The starting design is a 126-residue nanobody modelled against ClpS, the ATP-dependent Clp protease adaptor from Sciscionella.

Target sequence: MVRLSLISDDVNASEAVAYALHRVFGWSEGIAASYARRAHADGSVELGSYPERGEAEELAARLLAFGMLARITPEEATDA

Starting nanobody: QVQLVESGGGLVQAGDSLRLSCAASGRTSSIKAMAWFRQAPGKEREFVAAIEFVDDSTYYADSVRGRFTISKDNAKNTVNLRMNSLKSEDTAIYYCAASGIPMSELIPRPERYYYWGQGTQVTVSS

Residues are numbered sequentially along each chain, not by an antibody scheme. All structures and binding outcomes here are computer predictions, not measurements.

The nanobody spans a helix and a neighbouring strand of the target. Its CDR2 covers the helix, with E52 against target I31, and V54 against I31, S34 and Y35 while hydrogen bonding through its backbone to R38. In CDR1, K32 forms a salt bridge with target E46 on the strand.

CDR3 follows that strand. G100 makes a backbone-to-backbone hydrogen bond with target S49, I101 lies on G48 and Y50, and P102 rests against W27 and Y35. Further along, R112 pairs with target E55, and Y114 contacts M1 and P51 and hydrogen bonds to the S49 backbone.

Each mutant is built from, and compared with, the best design so far, called the working design.

## Mutant 1: position 32

K32I is expected to be a weaker binder than the start. Isoleucine cannot replace the lysine's salt bridge to target E46, and the model finds no reliable pose. A purely hydrophobic side chain probably suits this acidic neighbour poorly.

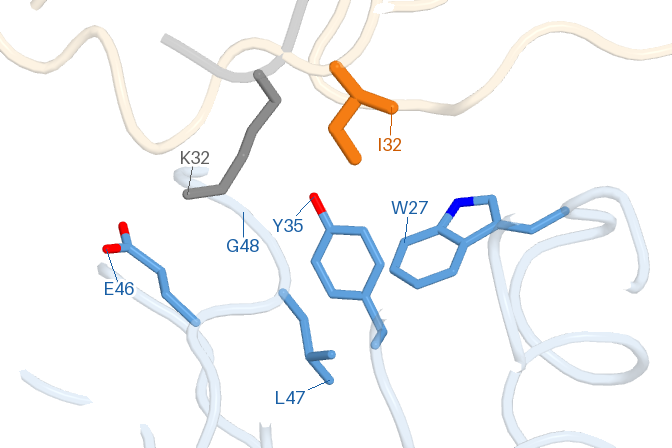
K32I near target Y35, E46 and L47, with the old side chain in gray, the new one in orange and target residues in blue. Here and below, any dashes link polar atoms that lie close in one sampled model; the text follows the consensus of the predictions, so the two can differ.

## Mutant 2: position 102

P102R scores below the start, again without a dependable pose. Proline restrains the backbone and sets a compact ring against target W27 and Y35, and a long, flexible arginine plausibly does neither job well.

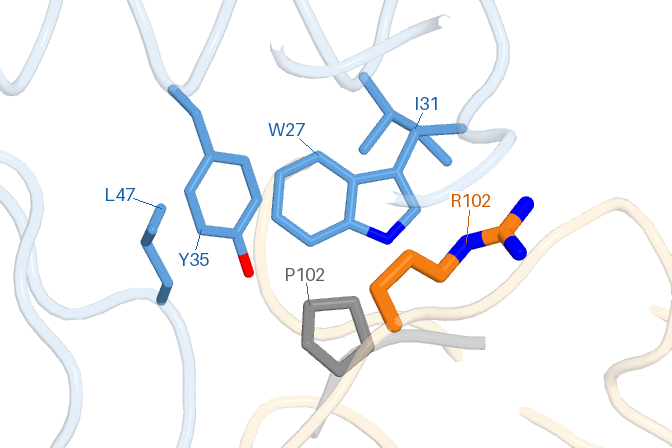
P102R beside target W27, I31, Y35 and L47.

## Mutant 3: positions 27, 30 and 54

With R27N+S30H+V54I, the modelled interface improves. Where S30 only grazed the target, H30 lies against R3 and E46 and hydrogen bonds to both, as suits a ring that can donate and accept. I54 keeps the helix contacts and adds packing against target R38, though the backbone bond to it is lost. Binder D55 gains a hydrogen bond to target S34, while position 27 stays peripheral. The edits cannot be credited separately here, and all three enter the working design.

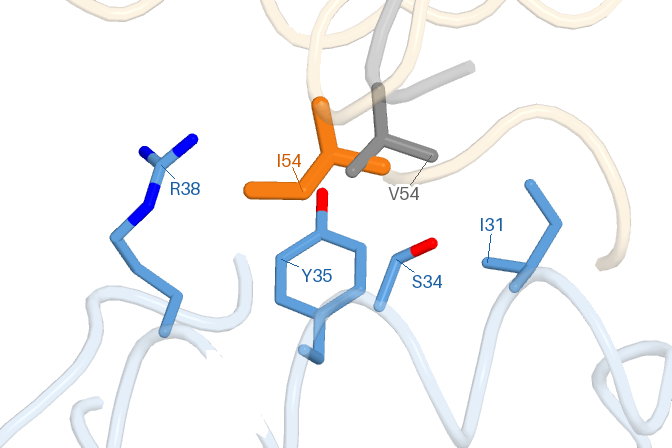
V54I among target I31, S34, Y35 and R38.

## Mutant 4: position 27

N27R leaves predicted binding about the same. Asparagine only brushes target R3 and E75, and arginine makes no lasting contact. This reversal suggests that the previous gain came from position 30, position 54 or both. The working design keeps N27.

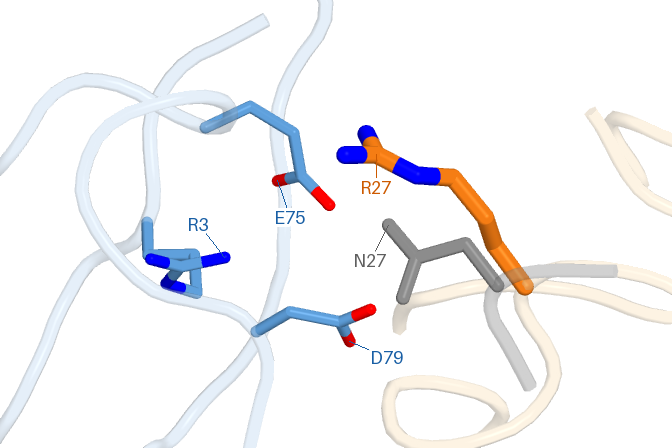
N27R near target R3, E75 and D79.

## Mutant 5: positions 27, 59 and 114

N27F+Y59D+Y114A is less likely to bind, by the model. F27 picks up target T78, but D59 loses the tyrosine's light touch on S28 and I31, and A114 gives up M1, P51 and the bond to S49. The salt bridge from binder R112 to target E55 also disappears. Together, these losses seem to outweigh one new contact at the rim.

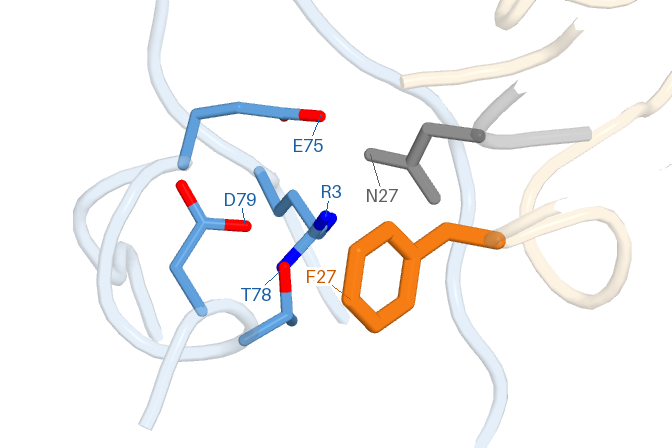
N27F near target R3, E75, T78 and D79.

## Mutant 6: position 102

P102L scores far below the working design and cannot be placed with confidence. Leucine is hydrophobic, so the site between target W27 and Y35 apparently needs more than that, perhaps proline's shape or rigidity.

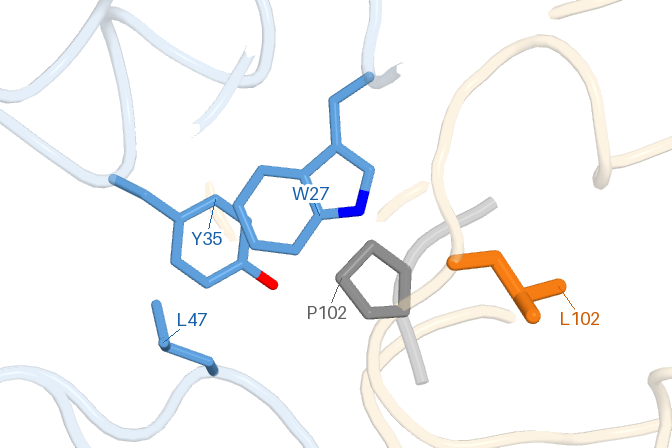
P102L laid onto the earlier design's pose, with target W27, Y35 and L47.

## Mutant 7: positions 27, 32 and 100

N27R+K32H+G100L is expected to be a stronger binder. H32 trades the salt bridge for a hydrogen bond to target Y35 and packs against Y35, E46, L47 and G48, linking helix and strand. L100 keeps the backbone bond to target S49 and adds side-chain contact with M1 and S49, although binder Y114 loses its own bond to S49.

R27 remains marginal and made little difference alone, so the gain probably lies with one or both of the other edits. This mutant becomes the working design.

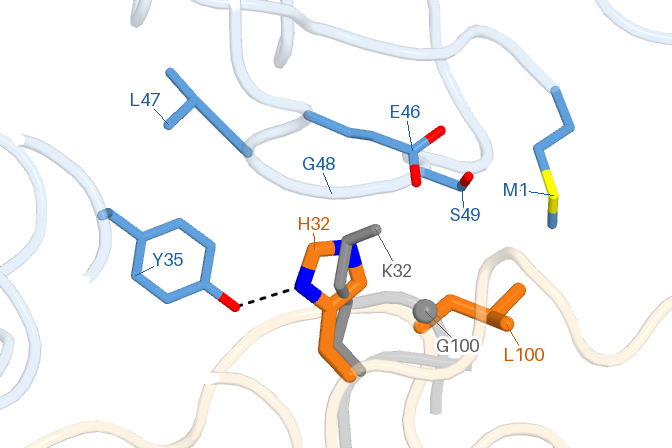
K32H+G100L with target M1, Y35 and the strand from E46 to S49.

## Mutant 8: positions 30, 54 and 105

H30T+I54V+E105D is expected to hurt. T30 loses the hydrogen bonds to target R3 and E46, and the shorter D105 slips off S28. V54 actually regains target I31 and the backbone bond to R38, which makes the missing histidine a likely, though unproven, cause.

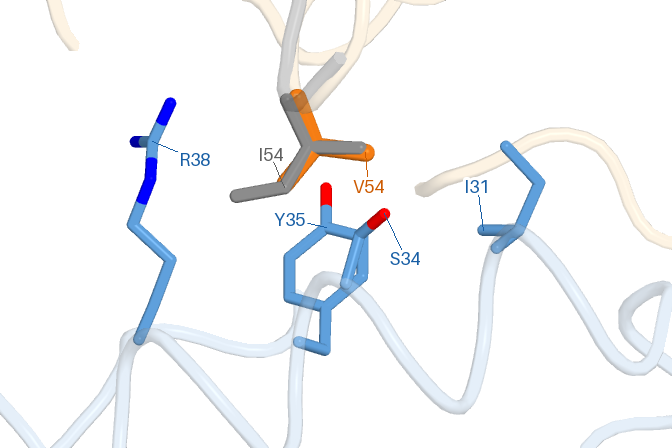
I54V against target I31, S34, Y35 and R38.

## Mutant 9: positions 30, 100 and 114

The modelled interface deteriorates with H30S+L100G+Y114H. S30 has no stable contact, G100 retains only the backbone bond to target S49, and H114 leaves M1 to skim S49 and P51. All three lose packing, so the cost may be shared.

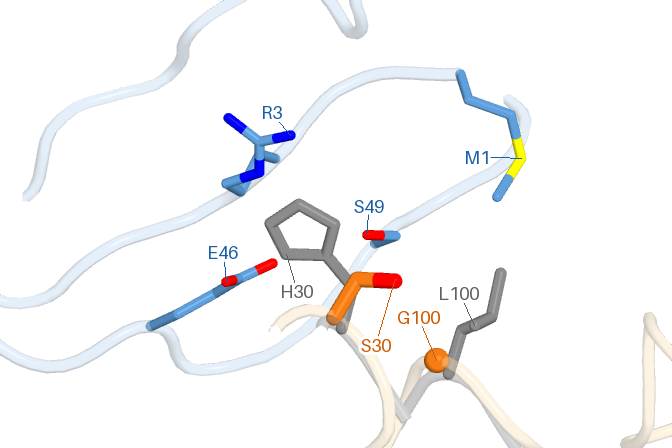
L100G+H30S near target M1, R3, E46 and S49.

## Mutant 10: positions 55, 100 and 105

D55L+L100I+E105D is predicted to be a much weaker binder, with no reliable pose. Leucine cannot make the side-chain hydrogen bond from binder D55 to target S34. Isoleucine branches close to the backbone and might disturb the pairing with target S49, while aspartate shortens the reach toward S28. Their separate effects are unknown.

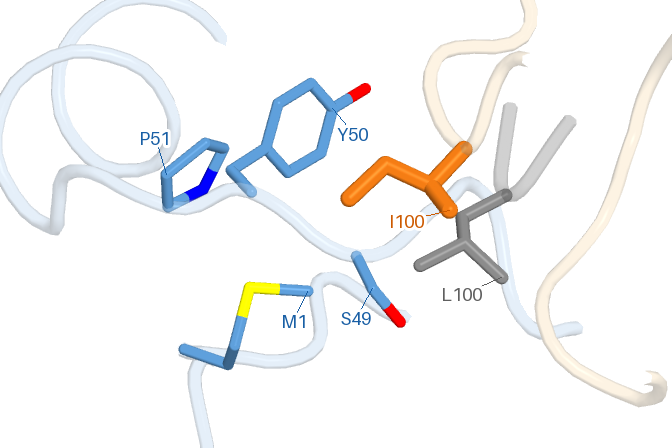
L100I beside target M1, S49, Y50 and P51.

## Mutant 11: positions 29, 54 and 115

S29T+I54T+Y115L falls far below the working design, and the model settles on no pose. S29 and Y115 had little or no target contact, whereas I54 covered target S34, Y35 and R38. A polar threonine on that patch is the natural suspect, although the other edits could alter loop shape.

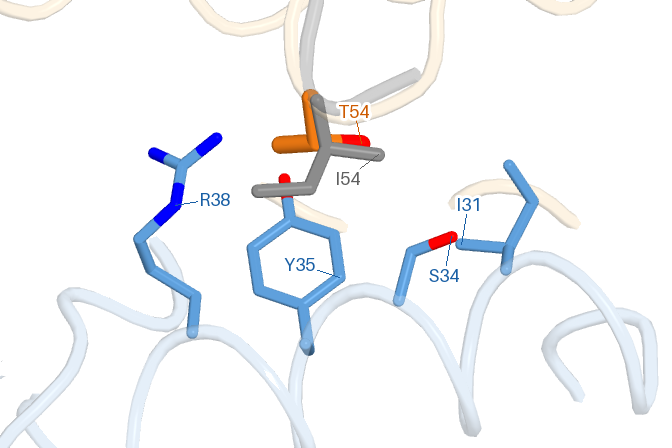
I54T laid onto the earlier design's pose, with target I31, S34, Y35 and R38.

## Mutant 12: position 57

S57N is much less likely to bind, by the model. A faint contact with target I31 is lost, while binder R27 gains target D79 and binder P102 gains L47. These small shifts do not explain so large a drop.

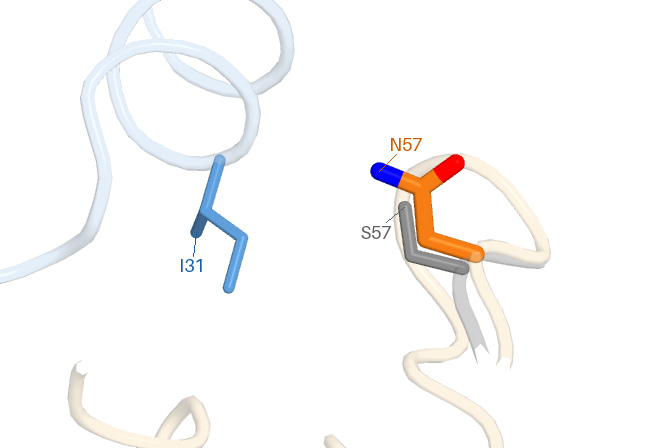
S57N near target I31.

## Mutant 13: position 102

P102R, now in a different background, scores far below the working design. The packing against target W27 and Y35 again gives way to an uncertain pose, so the contacts added since the start do not appear to compensate for losing proline.

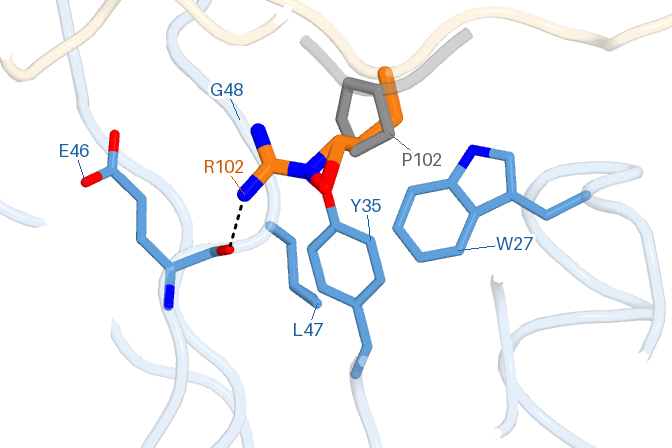
P102R with target W27, Y35, E46, L47 and G48.

## Mutant 14: position 105

E105D makes no appreciable difference to predicted binding. Glutamate rests on target S28, while aspartate keeps the charge and lightly touches G26, W27 and S28. This suggests that the other edits drove the losses in mutants 8 and 10. The working design retains E105.

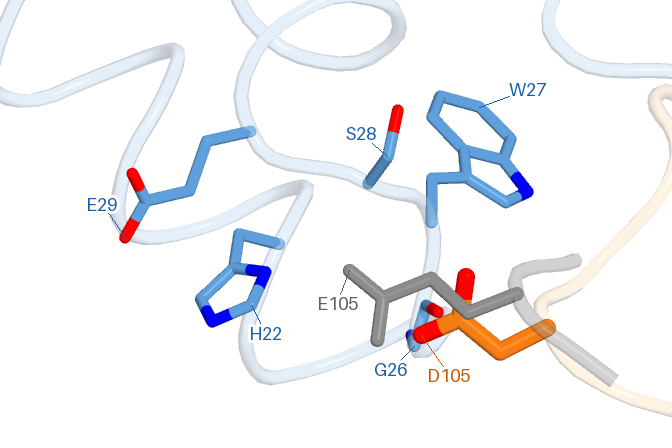
E105D beside target G26, W27 and S28.

## Mutant 15: positions 102, 105 and 114

P102Y+E105Q+Y114H is expected to hurt badly and yields no trustworthy pose. The edits replace the residues touching target W27 and Y35, S28, and M1, respectively. Given the earlier single edits at 102, losing proline could be enough to account for this.

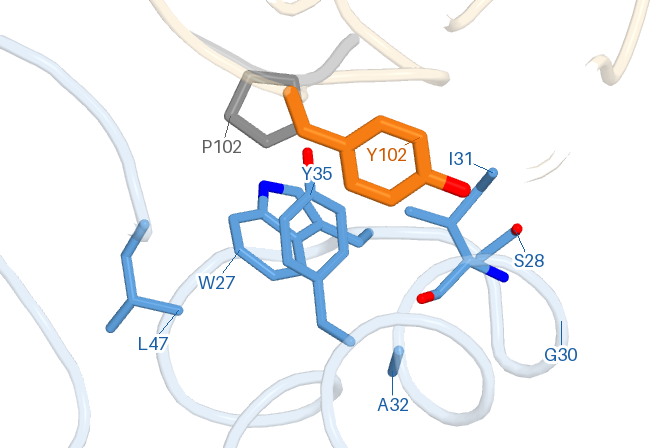
P102Y laid onto the earlier design's pose, near target W27, I31, Y35 and L47.

## Mutant 16: position 114

Y114N scores above the working design. Tyrosine packed against target M1, which asparagine hardly reaches, while over in CDR2, I54 recovers its backbone hydrogen bond to target R38. The nanobody may settle slightly differently, but the local contacts do not explain the gain. Nor is smaller necessarily better, since alanine and histidine here appeared only in lower-scoring combinations. Y114N is carried forward.

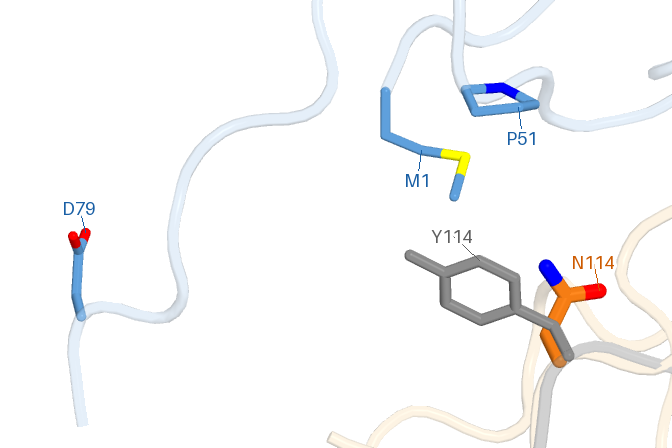
Y114N near target M1, P51 and D79.

## Mutant 17: positions 54, 59 and 102

I54V+Y59F+P102L is expected to be a far weaker binder and has no convincing pose. Valine at 54 sat on the target helix in earlier designs, and Y59 only brushed target S28 and I31. P102L, which caused a large drop alone, is the likeliest cause.

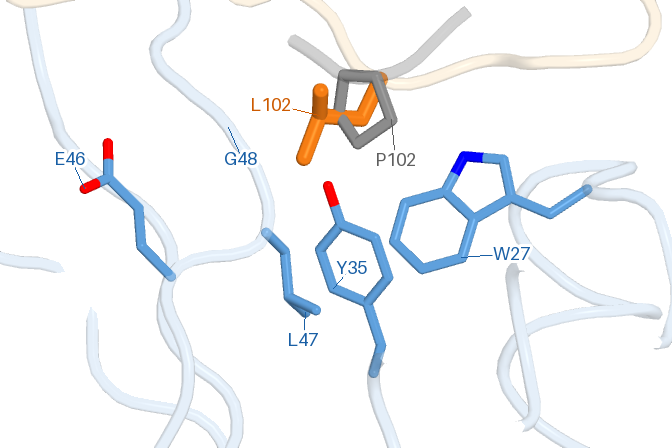
P102L with target W27, Y35, E46, L47 and G48.

## Mutant 18: position 100

With L100R, the modelled interface deteriorates. Arginine keeps the backbone bond to target S49 and adds a second hydrogen bond to it, packing on M1 and a salt bridge to E75. However, it also brings a positive charge close to target R3. That repulsion may outweigh the additions, a reminder that more contacts need not mean a better design.

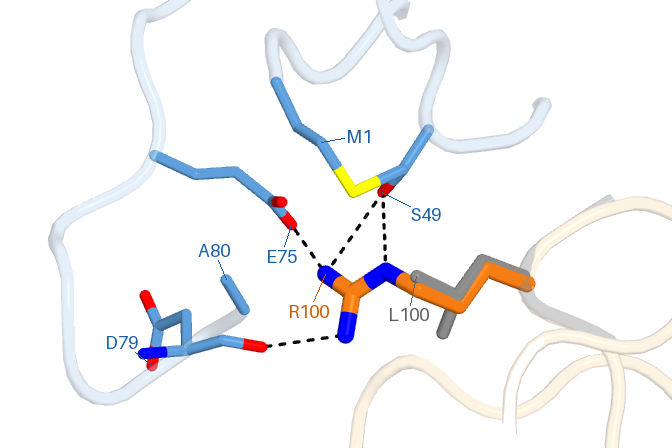
L100R near target M1, S49, E75 and D79.

## Mutant 19: positions 30, 32 and 54

H30S+H32R+I54V is far less likely to bind, by the model, which finds no firm pose. Both CDR1 histidines go, and their rings had supplied hydrogen bonds to target R3, E46 and Y35. Arginine could in principle pair with E46, but evidently does not rescue this combination.

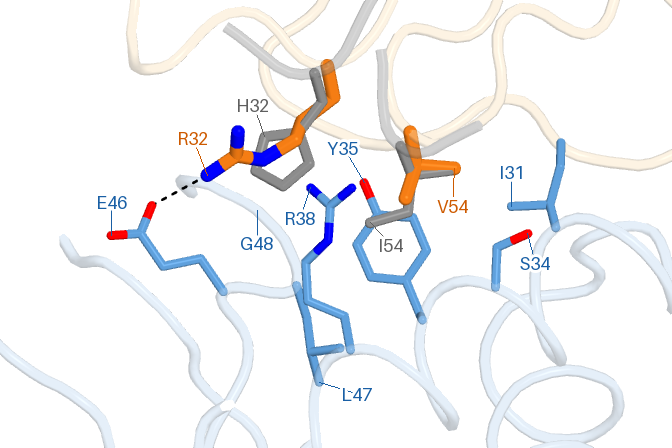
H32R+I54V among target S34, Y35, R38, E46 and L47.

## What the predictions favor

The best design overall is mutant 16, which differs from the start by S30H+K32H+V54I+G100L+Y114N. It scores far above the starting nanobody, and its interface is predicted with confidence.

Final nanobody: QVQLVESGGGLVQAGDSLRLSCAASGRTSHIHAMAWFRQAPGKEREFVAAIEFIDDSTYYADSVRGRFTISKDNAKNTVNLRMNSLKSEDTAIYYCAASLIPMSELIPRPERYNYWGQGTQVTVSS

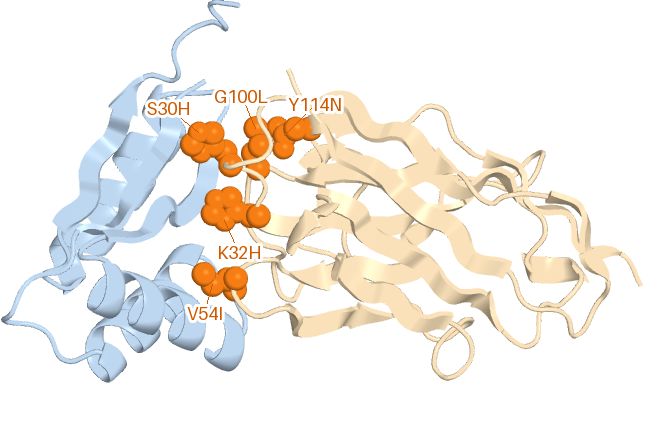
The final complex, with the target in pale blue, the binder in pale orange and side chains that differ from the start as orange spheres.

The predictions favor a binder that holds the target's helix and strand together. In CDR1, that means histidines at 30 and 32, polar rings that both pack and hydrogen bond, one at target R3 and E46 and the other between Y35 and the strand. In CDR2, the favored arrangement has hydrophobic I54 on target S34, Y35 and R38, D55 hydrogen bonded to S34, and E52 against I31. Much of this evidence comes from combined edits.

In CDR3, the model favors an uncharged leucine at 100 with its backbone paired to target S49, and above all proline at 102 against W27 and Y35. I101, never varied, packs on target G48 and Y50. Asparagine is preferred to tyrosine at 114, while binder positions 27 and 105 tolerate the single swaps tried.

The changes to avoid, by these predictions, are replacing P102, putting isoleucine at 32, placing a positive charge at 100 near target R3, and exchanging S57 for asparagine. Combinations that remove the CDR1 histidines, make position 54 polar or make position 55 hydrophobic are also expected to weaken binding.